The target is enamine deaminase RidA from an unclassified Arthrobacter, and its sequence, possibly one domain of the protein, is: MKRKLEAATVGPFSAGIISDGICYLSAQGGLDPMTGDVVPGGIRAETRQAMENIAAILASGGMTLDDVLTVTCYLTDISEWPAMNEEYASHFGADQILPARTAVAVAALPLNLRIEIAATARAPR
The binder is a nanobody, numbered like the target sequentially along the chain shown, and it starts as: QVQLQESGGGLVQPGGSLRLSCAASGSSISDYLMGWYRQPPGKQREWVATIQPNGATLYADSVKGRFAISRDNAKNTVYLQMNDLKPEDTAVYYCNAIRGRDSSWGQGTQVTVSS

The two are predicted to dock like this:
Amino acid sequence: MKRKLEAATVGPFSAGIISDGICYLSAQGGLDPMTGDVVPGGIRAETRQAMENIAAILASGGMTLDDVLTVTCYLTDISEWPAMNEEYASHFGADQILPARTAVAVAALPLNLRIEIAATARAPR
Amino acid sequence: QVQLQESGGGLVQPGGSLRLSCAASGSSISDYLMGWYRQPPGKQREWVATIQPNGATLYADSVKGRFAISRDNAKNTVYLQMNDLKPEDTAVYYCNAIRGRDSSWGQGTQVTVSS
């Protein structure tokens, strides 16, 4: 049965959809949830905020980053991949099984974001 | 390992207010995603509010506008200010701390809203 996470959005989409034991998350960028603005500080700050936004949305459904199965990172500048990767890695523990991941460059992202991160996660029954 | 202890629960009339506290020990909460959950009588635990390390907050629709989560990293404490309380807010309230795969829970504090 299809159900949505309670976390609200401001656009025509859900923050997350759960069906058949999988949570499908909308992509998250480095937007401050209080203001809607892109956080200052470049790719590292935007990656940190995107990962924190994902974690907060997962928590609304009783999940953590340990439940994440797949990740797709969309970058507007592939040369920023090493800095993004360092910040991304800091959100996972040393013994944690890491999600399957794709990272690609795209022509542009909304709001002139440097990065958006899409994810799927295992969900509680 | 962070350890959490909730306090501030009690009996309150509809329309009243309470402030819950969650004192953390064992580790600083400054890098933790902190949250409040509640378990109403006979129901499963449900999410109430989350506050990110940077102070950004997210609320369940049922409490938005009435509840406010905040953190004081210097005191290693998270708060839930509950205003305009309703009978459906009756539950055991739990504090939760998440960092990566680590998830720690408090023991809970009872909130009862009754006329």
């Amino acid at each position: 049965m299809k159900r949505k996470l309670e976390a609200a959005t401001v656009g025509p989409f859900s923050a997350g959809i759960i069906s058949d034991g999988i949570c499908y998350l909308s992509a998250q960028g480095g937007l401050d949830p209080m203001t809607g603005d892109v956080v200052p500080g470049g790719i590292r700050a935007e990656t940190r905020q995107a990962m924190e936004n994902i974690a907060a949305i997962l928590a609304s459904g009783g999940m953590t980053l340990d439940d994440v199965l797949t990740v797709t990172c969309y970058l507007t500048d592939i040369s920023e991949w090493p800095a993004m990767n360092e910040e991304y890695a800091s959100h996972f523990g040393a013994d944690q099984i890491l999600p399957a991941r794709t990272a690609v460059a795209v022509a542009a992202l909304p709001l002139n974001l440097r990065i958006e991160i899409a994810a799927t996660a295992r969900a509680p029954r | 390992q962070v350890q959490l202890q909730e306090s501030g629960g009690g009996l309150v009339q509809p329309g009243g207010s309470l402030r819950l506290s969650c004192a953390a020990s064992g580790s600083s909460i400054s890098d933790y995603l902190m949250g409040w959950y509640r378990q109403p009588p006979g129901k499963q635990r449900e999410w109430v509010a989350t506050i990110q390390p940077n102070g950004a907050t997210l609320y369940a629709d049922s409490v938005k506008g009435r509840f406010a989560i905040s953190r004081d990293n210097a005191k290693n404490t998270v708060y839930l200010q509950m205003n305009d309380l309703k009978p459906e807010d009756t539950a055991v309230y739990y504090c939760n701390a998440i960092r990566g795969r680590d998830s720690s829970w408090g023991q809970g504090t009872q909130v009862t809203v009754s006329s």
Everything below, structures and binding outcomes alike, is inferred from computed models of the complex; nothing was measured.

Q: Trial 1 makes two mutations in CDR2 of the starting design, our first reference: N to T at position 54 and L to F at position 58. N54 hydrogen-bonds to the target's Q49, and L58 packs against its A7 and A56. Do the replacements serve as well?

A: The double mutant is expected to be a much weaker binder, so the reference stays. The model settles on no dependable pose, leaving no new contacts to read. The larger F may crowd the small alanines, but the two changes can't be separated.

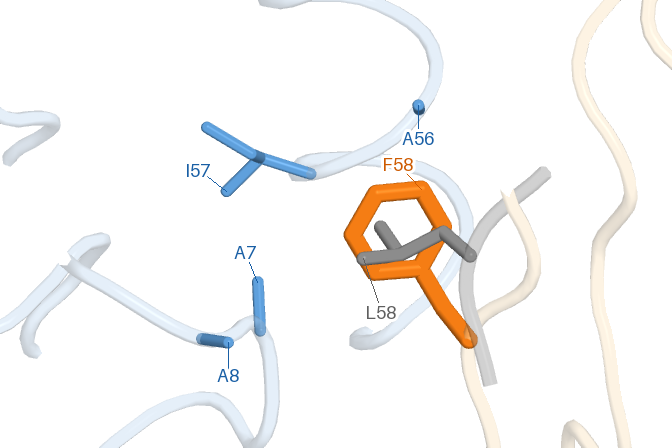
L to F at position 58, with the old side chain in gray, the new one in orange and the target's A7, A8, A56 and I57 in blue. Only one of the repeated predictions is pictured each time, with dashes for its possible hydrogen bonds; only those that persist from model to model count as bonds in the text.

Q: Trial 2 changes P to G at position 53 in CDR2 and G to E at position 100 in CDR3. P53 packs on the target's E52, while G100 sits near T64, L65 and H91 with little real contact. What happens?

A: A much weaker binder is expected, and the reference is kept. Again the predicted pose is unreliable. G53 has no side chain to lay against E52, and E100 brings bulk and charge to a tight spot; either could be at fault.

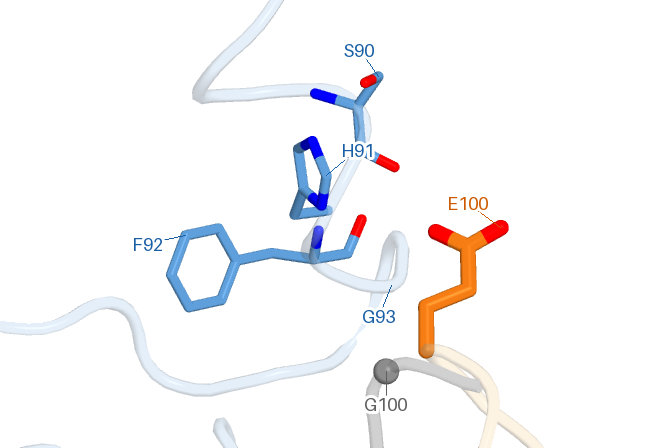
G to E at position 100, near the target's S90, H91, F92 and G93.

Q: Trial 3 swaps leucine for its isomer twice: L to I at position 33 in CDR1 and L to I at position 58 in CDR2. L33 packs on the target's helix residues A55 and A56, and L58 on A7 and A56. Does the shape of the side chain matter?

A: It seems to, since the pair is expected to be a much weaker binder and the reference stands. No trustworthy pose emerges. Size and greasiness barely change here, so the likely issue is the branching of isoleucine close to the backbone, at one position or both.

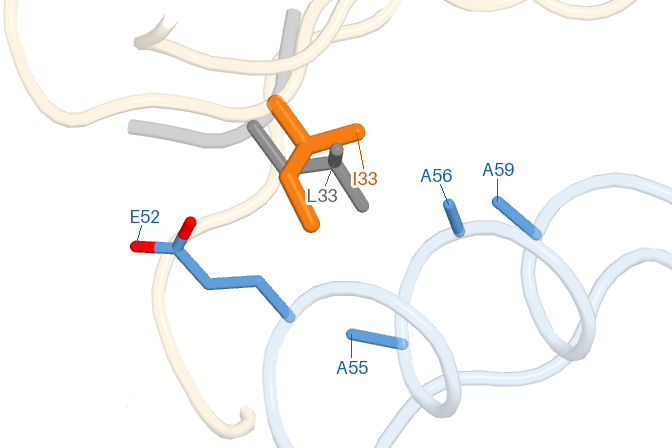
L to I at position 33, facing the target's E52, A55, A56 and A59.

Q: Trial 4 combines P to H at position 53, G to I at position 55 and R to N at position 101. P53 packs on the target's E52 and G55 only skirts M34. In CDR3, R101 packs on D66 and Q96 and its side chain hydrogen-bonds to the backbone of D95. Can this trio replace them?

A: The prediction is a much weaker binder, so all three are dropped. The pose is too uncertain to interpret. One plausible loss is at position 101, where N is shorter than R and uncharged beside D66, but the trial doesn't isolate it.

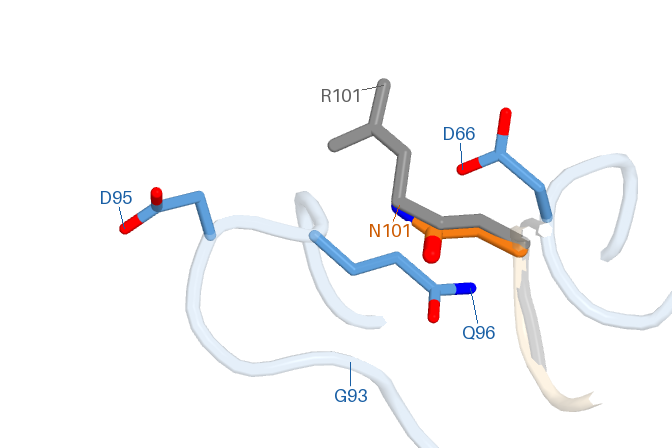
R to N at position 101, near the target's D66, G93, D95 and Q96.

Q: Trial 5 is a single mutation in CDR2, Q to R at position 52. Q52 hydrogen-bonds to the target's Q49 and N53 and packs on E52 and A56. Would a positive charge beside E52 help?

A: Apparently not: R52 is expected to make a much weaker binder, and the reference is unchanged. With no reliable pose, the contacts don't explain why. An acidic neighbor alone is evidently not enough to make arginine welcome here.

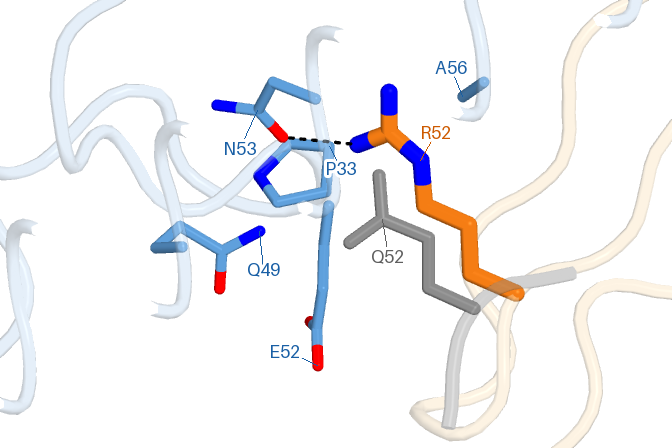
Q to R at position 52, with the target's P33, Q49, E52, N53 and A56.

Q: Trial 6 returns to CDR3 with G to H at position 100. G100 lies close to the target's T64, L65 and H91 but makes little of them. Can a ring fill the space?

A: This, too, is expected to be a much weaker binder, and G100 stays. The model commits to no clear pose. Histidine is far larger than glycine, so a lack of room is a reasonable guess.

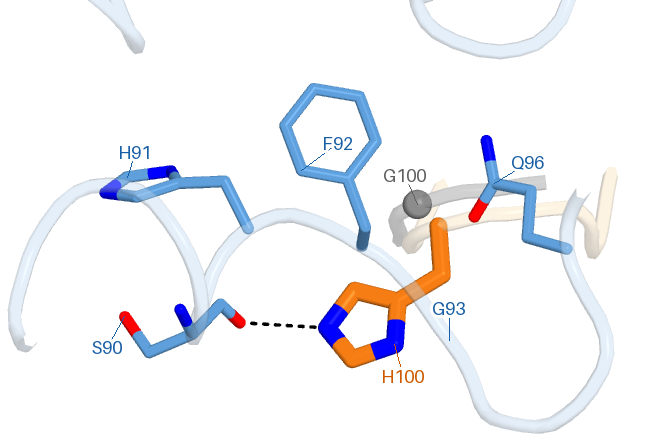
G to H at position 100, beside the target's S90, H91, F92, G93 and Q96.

Q: Trial 7 changes P to R at position 53, G to S at position 55 and R to Y at position 101, still on the starting design. P53 packs on the target's E52, G55 merely nears M34, and R101 packs on D66 and Q96 while bonding to the backbone of D95. How does this trio fare?

A: It is expected to be a much stronger binder, and all three mutations enter the reference. R53 forms a salt bridge with E52, despite having R48 close by, and S55 still only nears M34. Y101 packs on D66, F92, G93 and Q96, and its backbone hydrogen-bonds to T64. N54 now bonds to D32, while Q52 loses its bond to Q49. Opposite charge at 53 and an aromatic ring at 101 probably both suit their surroundings, but the shares of credit are unknown.

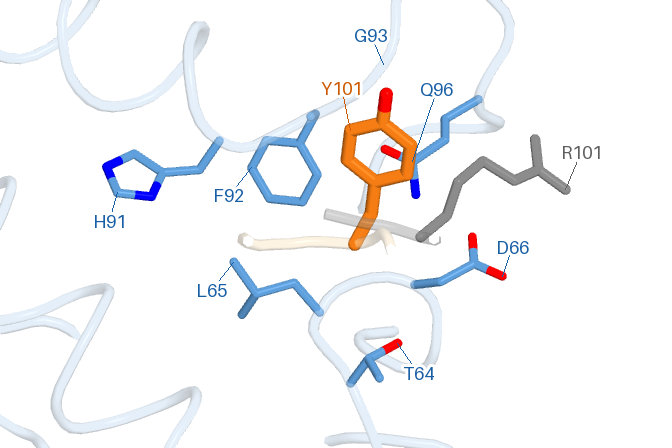
R to Y at position 101, with the target's T64, L65, D66, H91, F92, G93 and Q96.

Q: Trial 8 pairs Q to Y at position 52 with S to A at position 103. In the new reference, Q52 packs on the target's P33 and A56 and hydrogen-bonds to N53. S103, at the end of CDR3, only approaches T64. Is a ring worth more than that hydrogen bond?

A: The pair is expected to be a stronger binder, and both mutations are carried forward. Y52 gives up the bond to N53 but packs on P33, E52 and A56. A103 touches no more than S103 did. The wider packing surface of tyrosine is the likelier source of the gain, though the trial doesn't prove it.

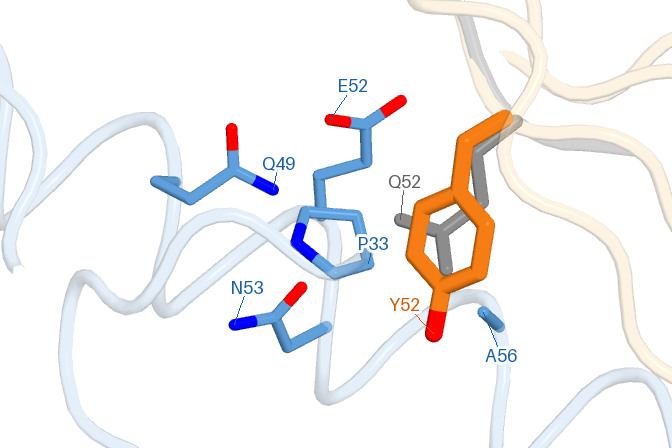
Q to Y at position 52, with the target's P33, Q49, E52, N53 and A56.

Q: Trial 9 tests D to S at position 31 in CDR1. D31 forms a salt bridge with the target's R48. How much is that bridge worth?

A: Little, it seems: the mutant is expected to bind about as well as the reference, which keeps D31. S31 has no lasting contact with the target. A salt bridge at the rim, exposed to water, often contributes little, which may be the case here.

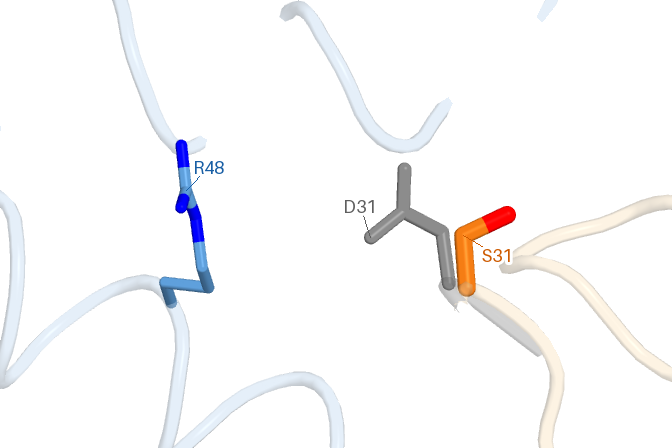
D to S at position 31, opposite the target's R48.

Q: Trial 10 replaces S with I at position 55 in CDR2. S55 sits near the target's M34 without properly packing on it. Would a greasy side chain do better?

A: I55 does pack on M34, yet the design is expected to be a much weaker binder, so S55 remains. Elsewhere, the backbone hydrogen bonds from R53 to E52 and between Y101 and H91 disappear. The bulkier residue may disturb the loop, costing more than its new contact returns.

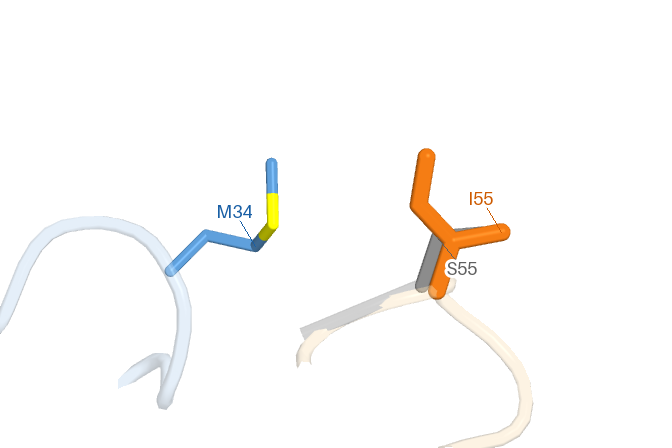
S to I at position 55, near the target's M34.

Q: Trial 11 makes three mutations: L to F at position 58, G to E at position 100 and Y to P at position 101. L58 packs on the target's A56 and G100 hovers near T64, L65 and H91. Y101 packs on L65, D66, F92, G93 and Q96, with backbone hydrogen bonds to T64 and H91. What does the set do?

A: It is expected to be a much weaker binder, and the reference holds. No firm pose is predicted. Proline has neither tyrosine's ring nor a backbone NH to offer, a likely handicap at 101, but the other two changes may share the blame.

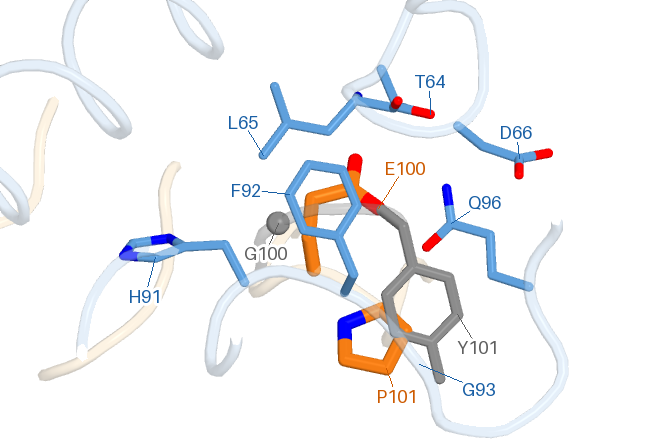
Y to P at position 101 and G to E at position 100, laid onto the earlier design's pose, with the target's T64, L65, D66, H91, F92, G93 and Q96.

Q: Trial 12 changes two CDR3 residues, I to E at position 98 and G to Y at position 100. I98 packs on the target's T64; G100 lies near T64, L65 and H91. Can this part of the loop take charge and bulk?

A: The prediction says no: a much weaker binder, with the reference kept. The pose is not dependable. E98 swaps a greasy contact for a charge, and Y100 is very large for its place; the trial can't say which matters more.

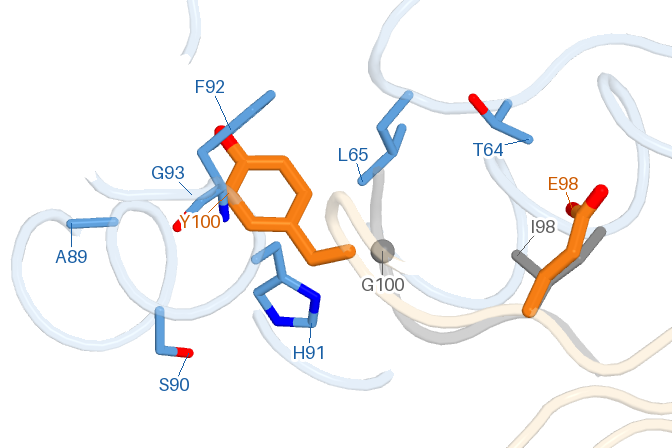
G to Y at position 100 and I to E at position 98, laid onto the earlier design's pose, with the target's T64, L65, A89, S90, H91, F92 and G93.

Q: Trial 13 combines Y to R at position 52, A to M at position 56 and Y to R at position 101. Y52 packs on the target's P33, E52 and A56, and A56 of the binder on P33 and M34. Y101 covers L65, D66, F92, G93 and Q96, with backbone bonds to T64 and H91. Can arginines stand in for the rings?

A: The triple mutant is expected to be a much weaker binder, so none of it is kept. The model finds no convincing pose. Losing two aromatic rings is a probable cause, though the larger M56 may also interfere.

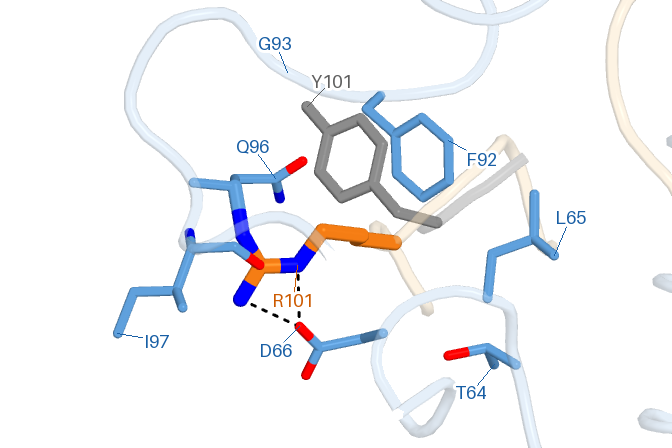
Y to R at position 101, with the target's T64, L65, D66, F92, G93, Q96 and I97.

Q: Trial 14 isolates position 53 with R to Y. R53 forms a salt bridge with the target's E52, packs on E52 and R48, and adds a backbone hydrogen bond to E52. Would a ring do here as well?

A: A much weaker binder is expected, and R53 stays. Y53 still packs on E52, but the salt bridge and the backbone bond are gone. Y52 also loses its packing on E52. Tyrosine cannot supply the positive charge, the simplest explanation for the drop.

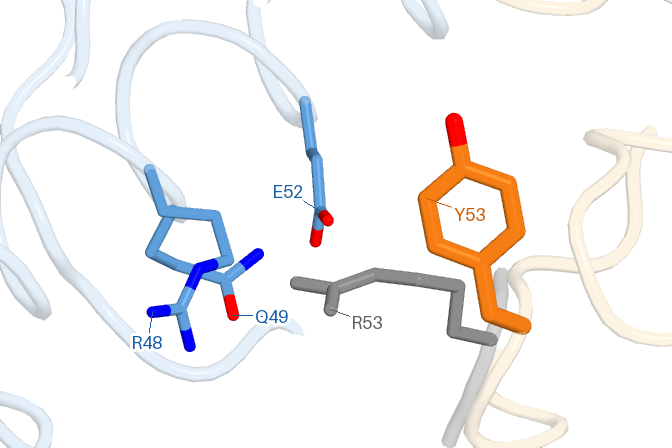
R to Y at position 53, with the target's R48, Q49 and E52.

Q: Trial 15 tests G to D at position 100. G100 is close to the target's T64, L65 and H91 but hardly engages them. What does a short acidic side chain do?

A: It is expected to give a stronger binder, and D100 joins the reference. D100 packs on L65 and H91, hydrogen-bonds to H91 and shares a backbone-to-backbone bond with L65. Y101 now packs on H91 but loses its backbone bond there, and D31 lets go of R48. Aspartate is probably small enough to fit and polar enough to engage H91.

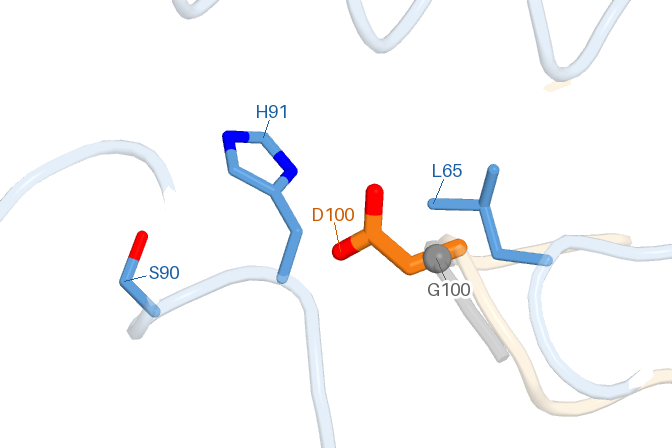
G to D at position 100, with the target's L65, S90 and H91.

Q: Trial 16 pairs D to R at position 31 with R to A at position 53. D31 no longer holds any steady contact with the target, while R53 keeps its salt bridge, packing and backbone bond with E52. Can the positive charge move to CDR1?

A: The swap is expected to yield a much weaker binder, and the reference is retained. No solid pose is predicted. A53 cannot form the salt bridge, and R31 may place a like charge near the target's R48; the two effects stay tangled.

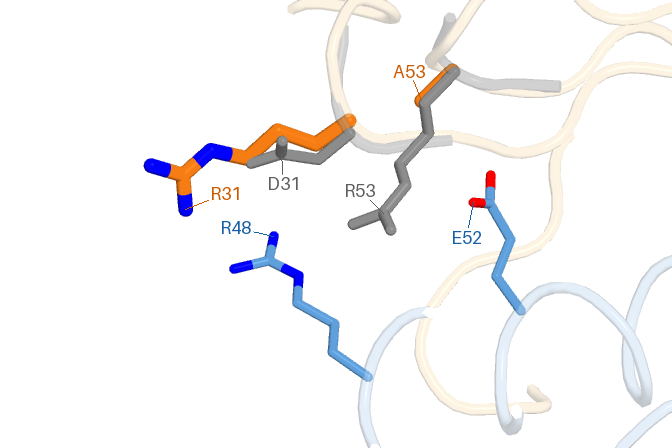
R to A at position 53 and D to R at position 31, laid onto the earlier design's pose, with the target's R48 and E52.

Q: Trial 17 trims D to A at position 100. D100 packs on the target's L65 and H91 and hydrogen-bonds to both. Is its small size enough without the polar group?

A: No; A100 is expected to be a much weaker binder, and D100 stays. The packing on L65 and H91 survives, but both hydrogen bonds vanish, and so do I98's packing on T64 and R53's backbone bond to E52. Alanine cannot replace the polar contact with H91, which likely accounts for part of the loss.

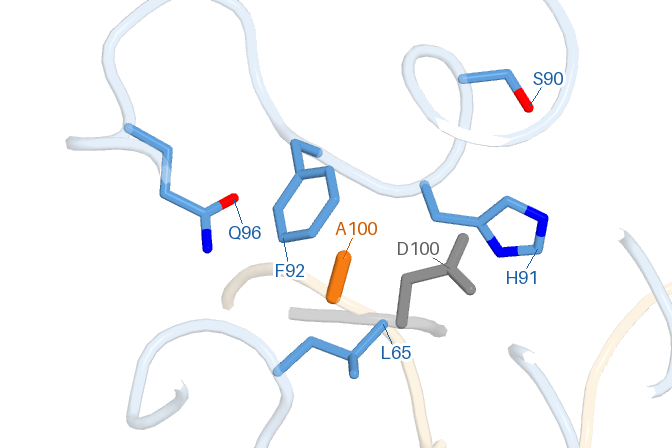
D to A at position 100, with the target's L65, S90, H91, F92 and Q96.

Q: Trial 18 changes Y to S at position 52. Y52 packs on the target's P33, E52 and A56. Can a small polar residue hold this place?

A: It is expected to be a much weaker binder, and Y52 is kept. The predicted pose is unsteady. Serine is too small to cover what the ring covers, which fits the result.

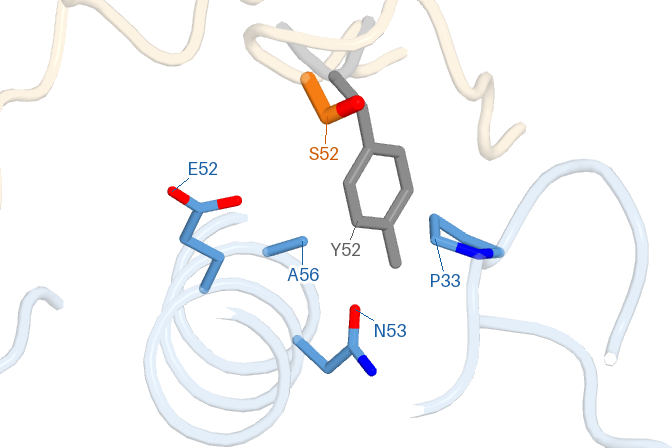
Y to S at position 52, with the target's P33, E52, N53 and A56.

Q: Trial 19 joins L to G at position 33 with Y to Q at position 101. L33 packs on the target's E52, A55 and A56. Y101 packs on L65, D66, H91, F92, G93 and Q96, and its backbone bonds to T64. Can the interface spare these side chains?

A: Much weaker binding is predicted, and the reference survives intact. The model offers no clear pose. G33 removes a greasy contact and Q101 an aromatic one, so both probably hurt, in unknown proportion.

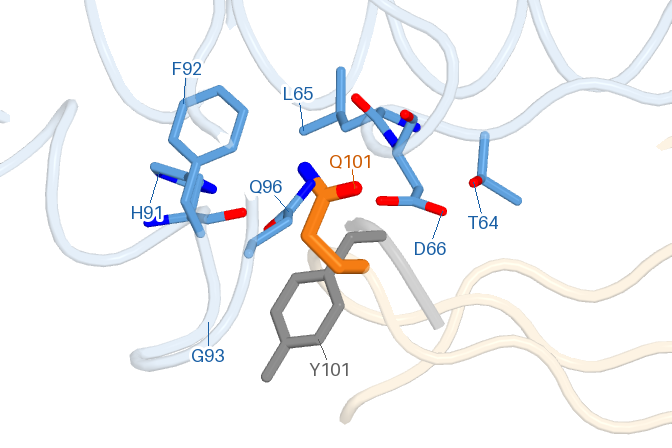
Y to Q at position 101, laid onto the earlier design's pose, with the target's T64, L65, D66, H91, F92, G93 and Q96.

The overall best is therefore the design from trial 15, which carries Y52, R53, S55, D100, Y101 and A103 and is predicted to bind much more strongly than the start: QVQLQESGGGLVQPGGSLRLSCAASGSSISDYLMGWYRQPPGKQREWVATIYRNSATLYADSVKGRFAISRDNAKNTVYLQMNDLKPEDTAVYYCNAIRDYDASWGQGTQVTVSS

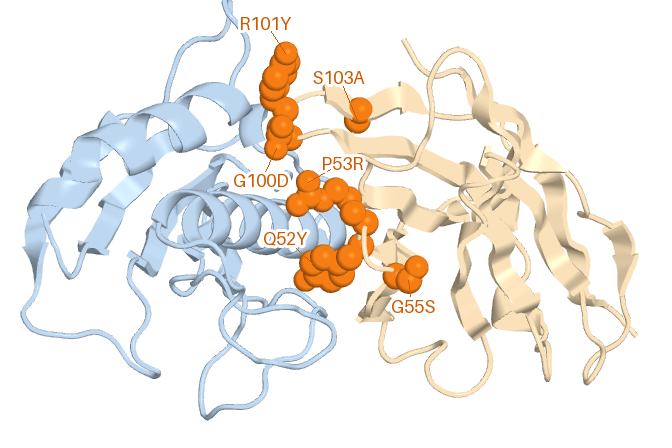
The whole final complex, with the target in pale blue, the binder in pale orange and the side chains that differ from the start as orange spheres.

What does this target want from a binder? The predictions favor an aromatic ring at 52, over P33, E52 and A56 of the target; arginine and serine each fail there alone. They favor a positive charge at 53 to pair with E52, since tyrosine alone falls short. Position 100 calls for something short and polar beside L65 and H91: alanine lacks the polar group, and histidine is probably too big. Tyrosine looks best at 101, along the stretch from L65 to Q96, though every trial there changed other residues too.

Leucine at 33 and 58 and isoleucine at 98 supply greasy contacts worth keeping, but their replacements were only tested in combinations. Position 55 is better left small, as isoleucine costs more than it gains, and position 31 tolerates serine. The main things to avoid are bulk at 100 and 55, arginine at 52, and the loss of the charge at 53.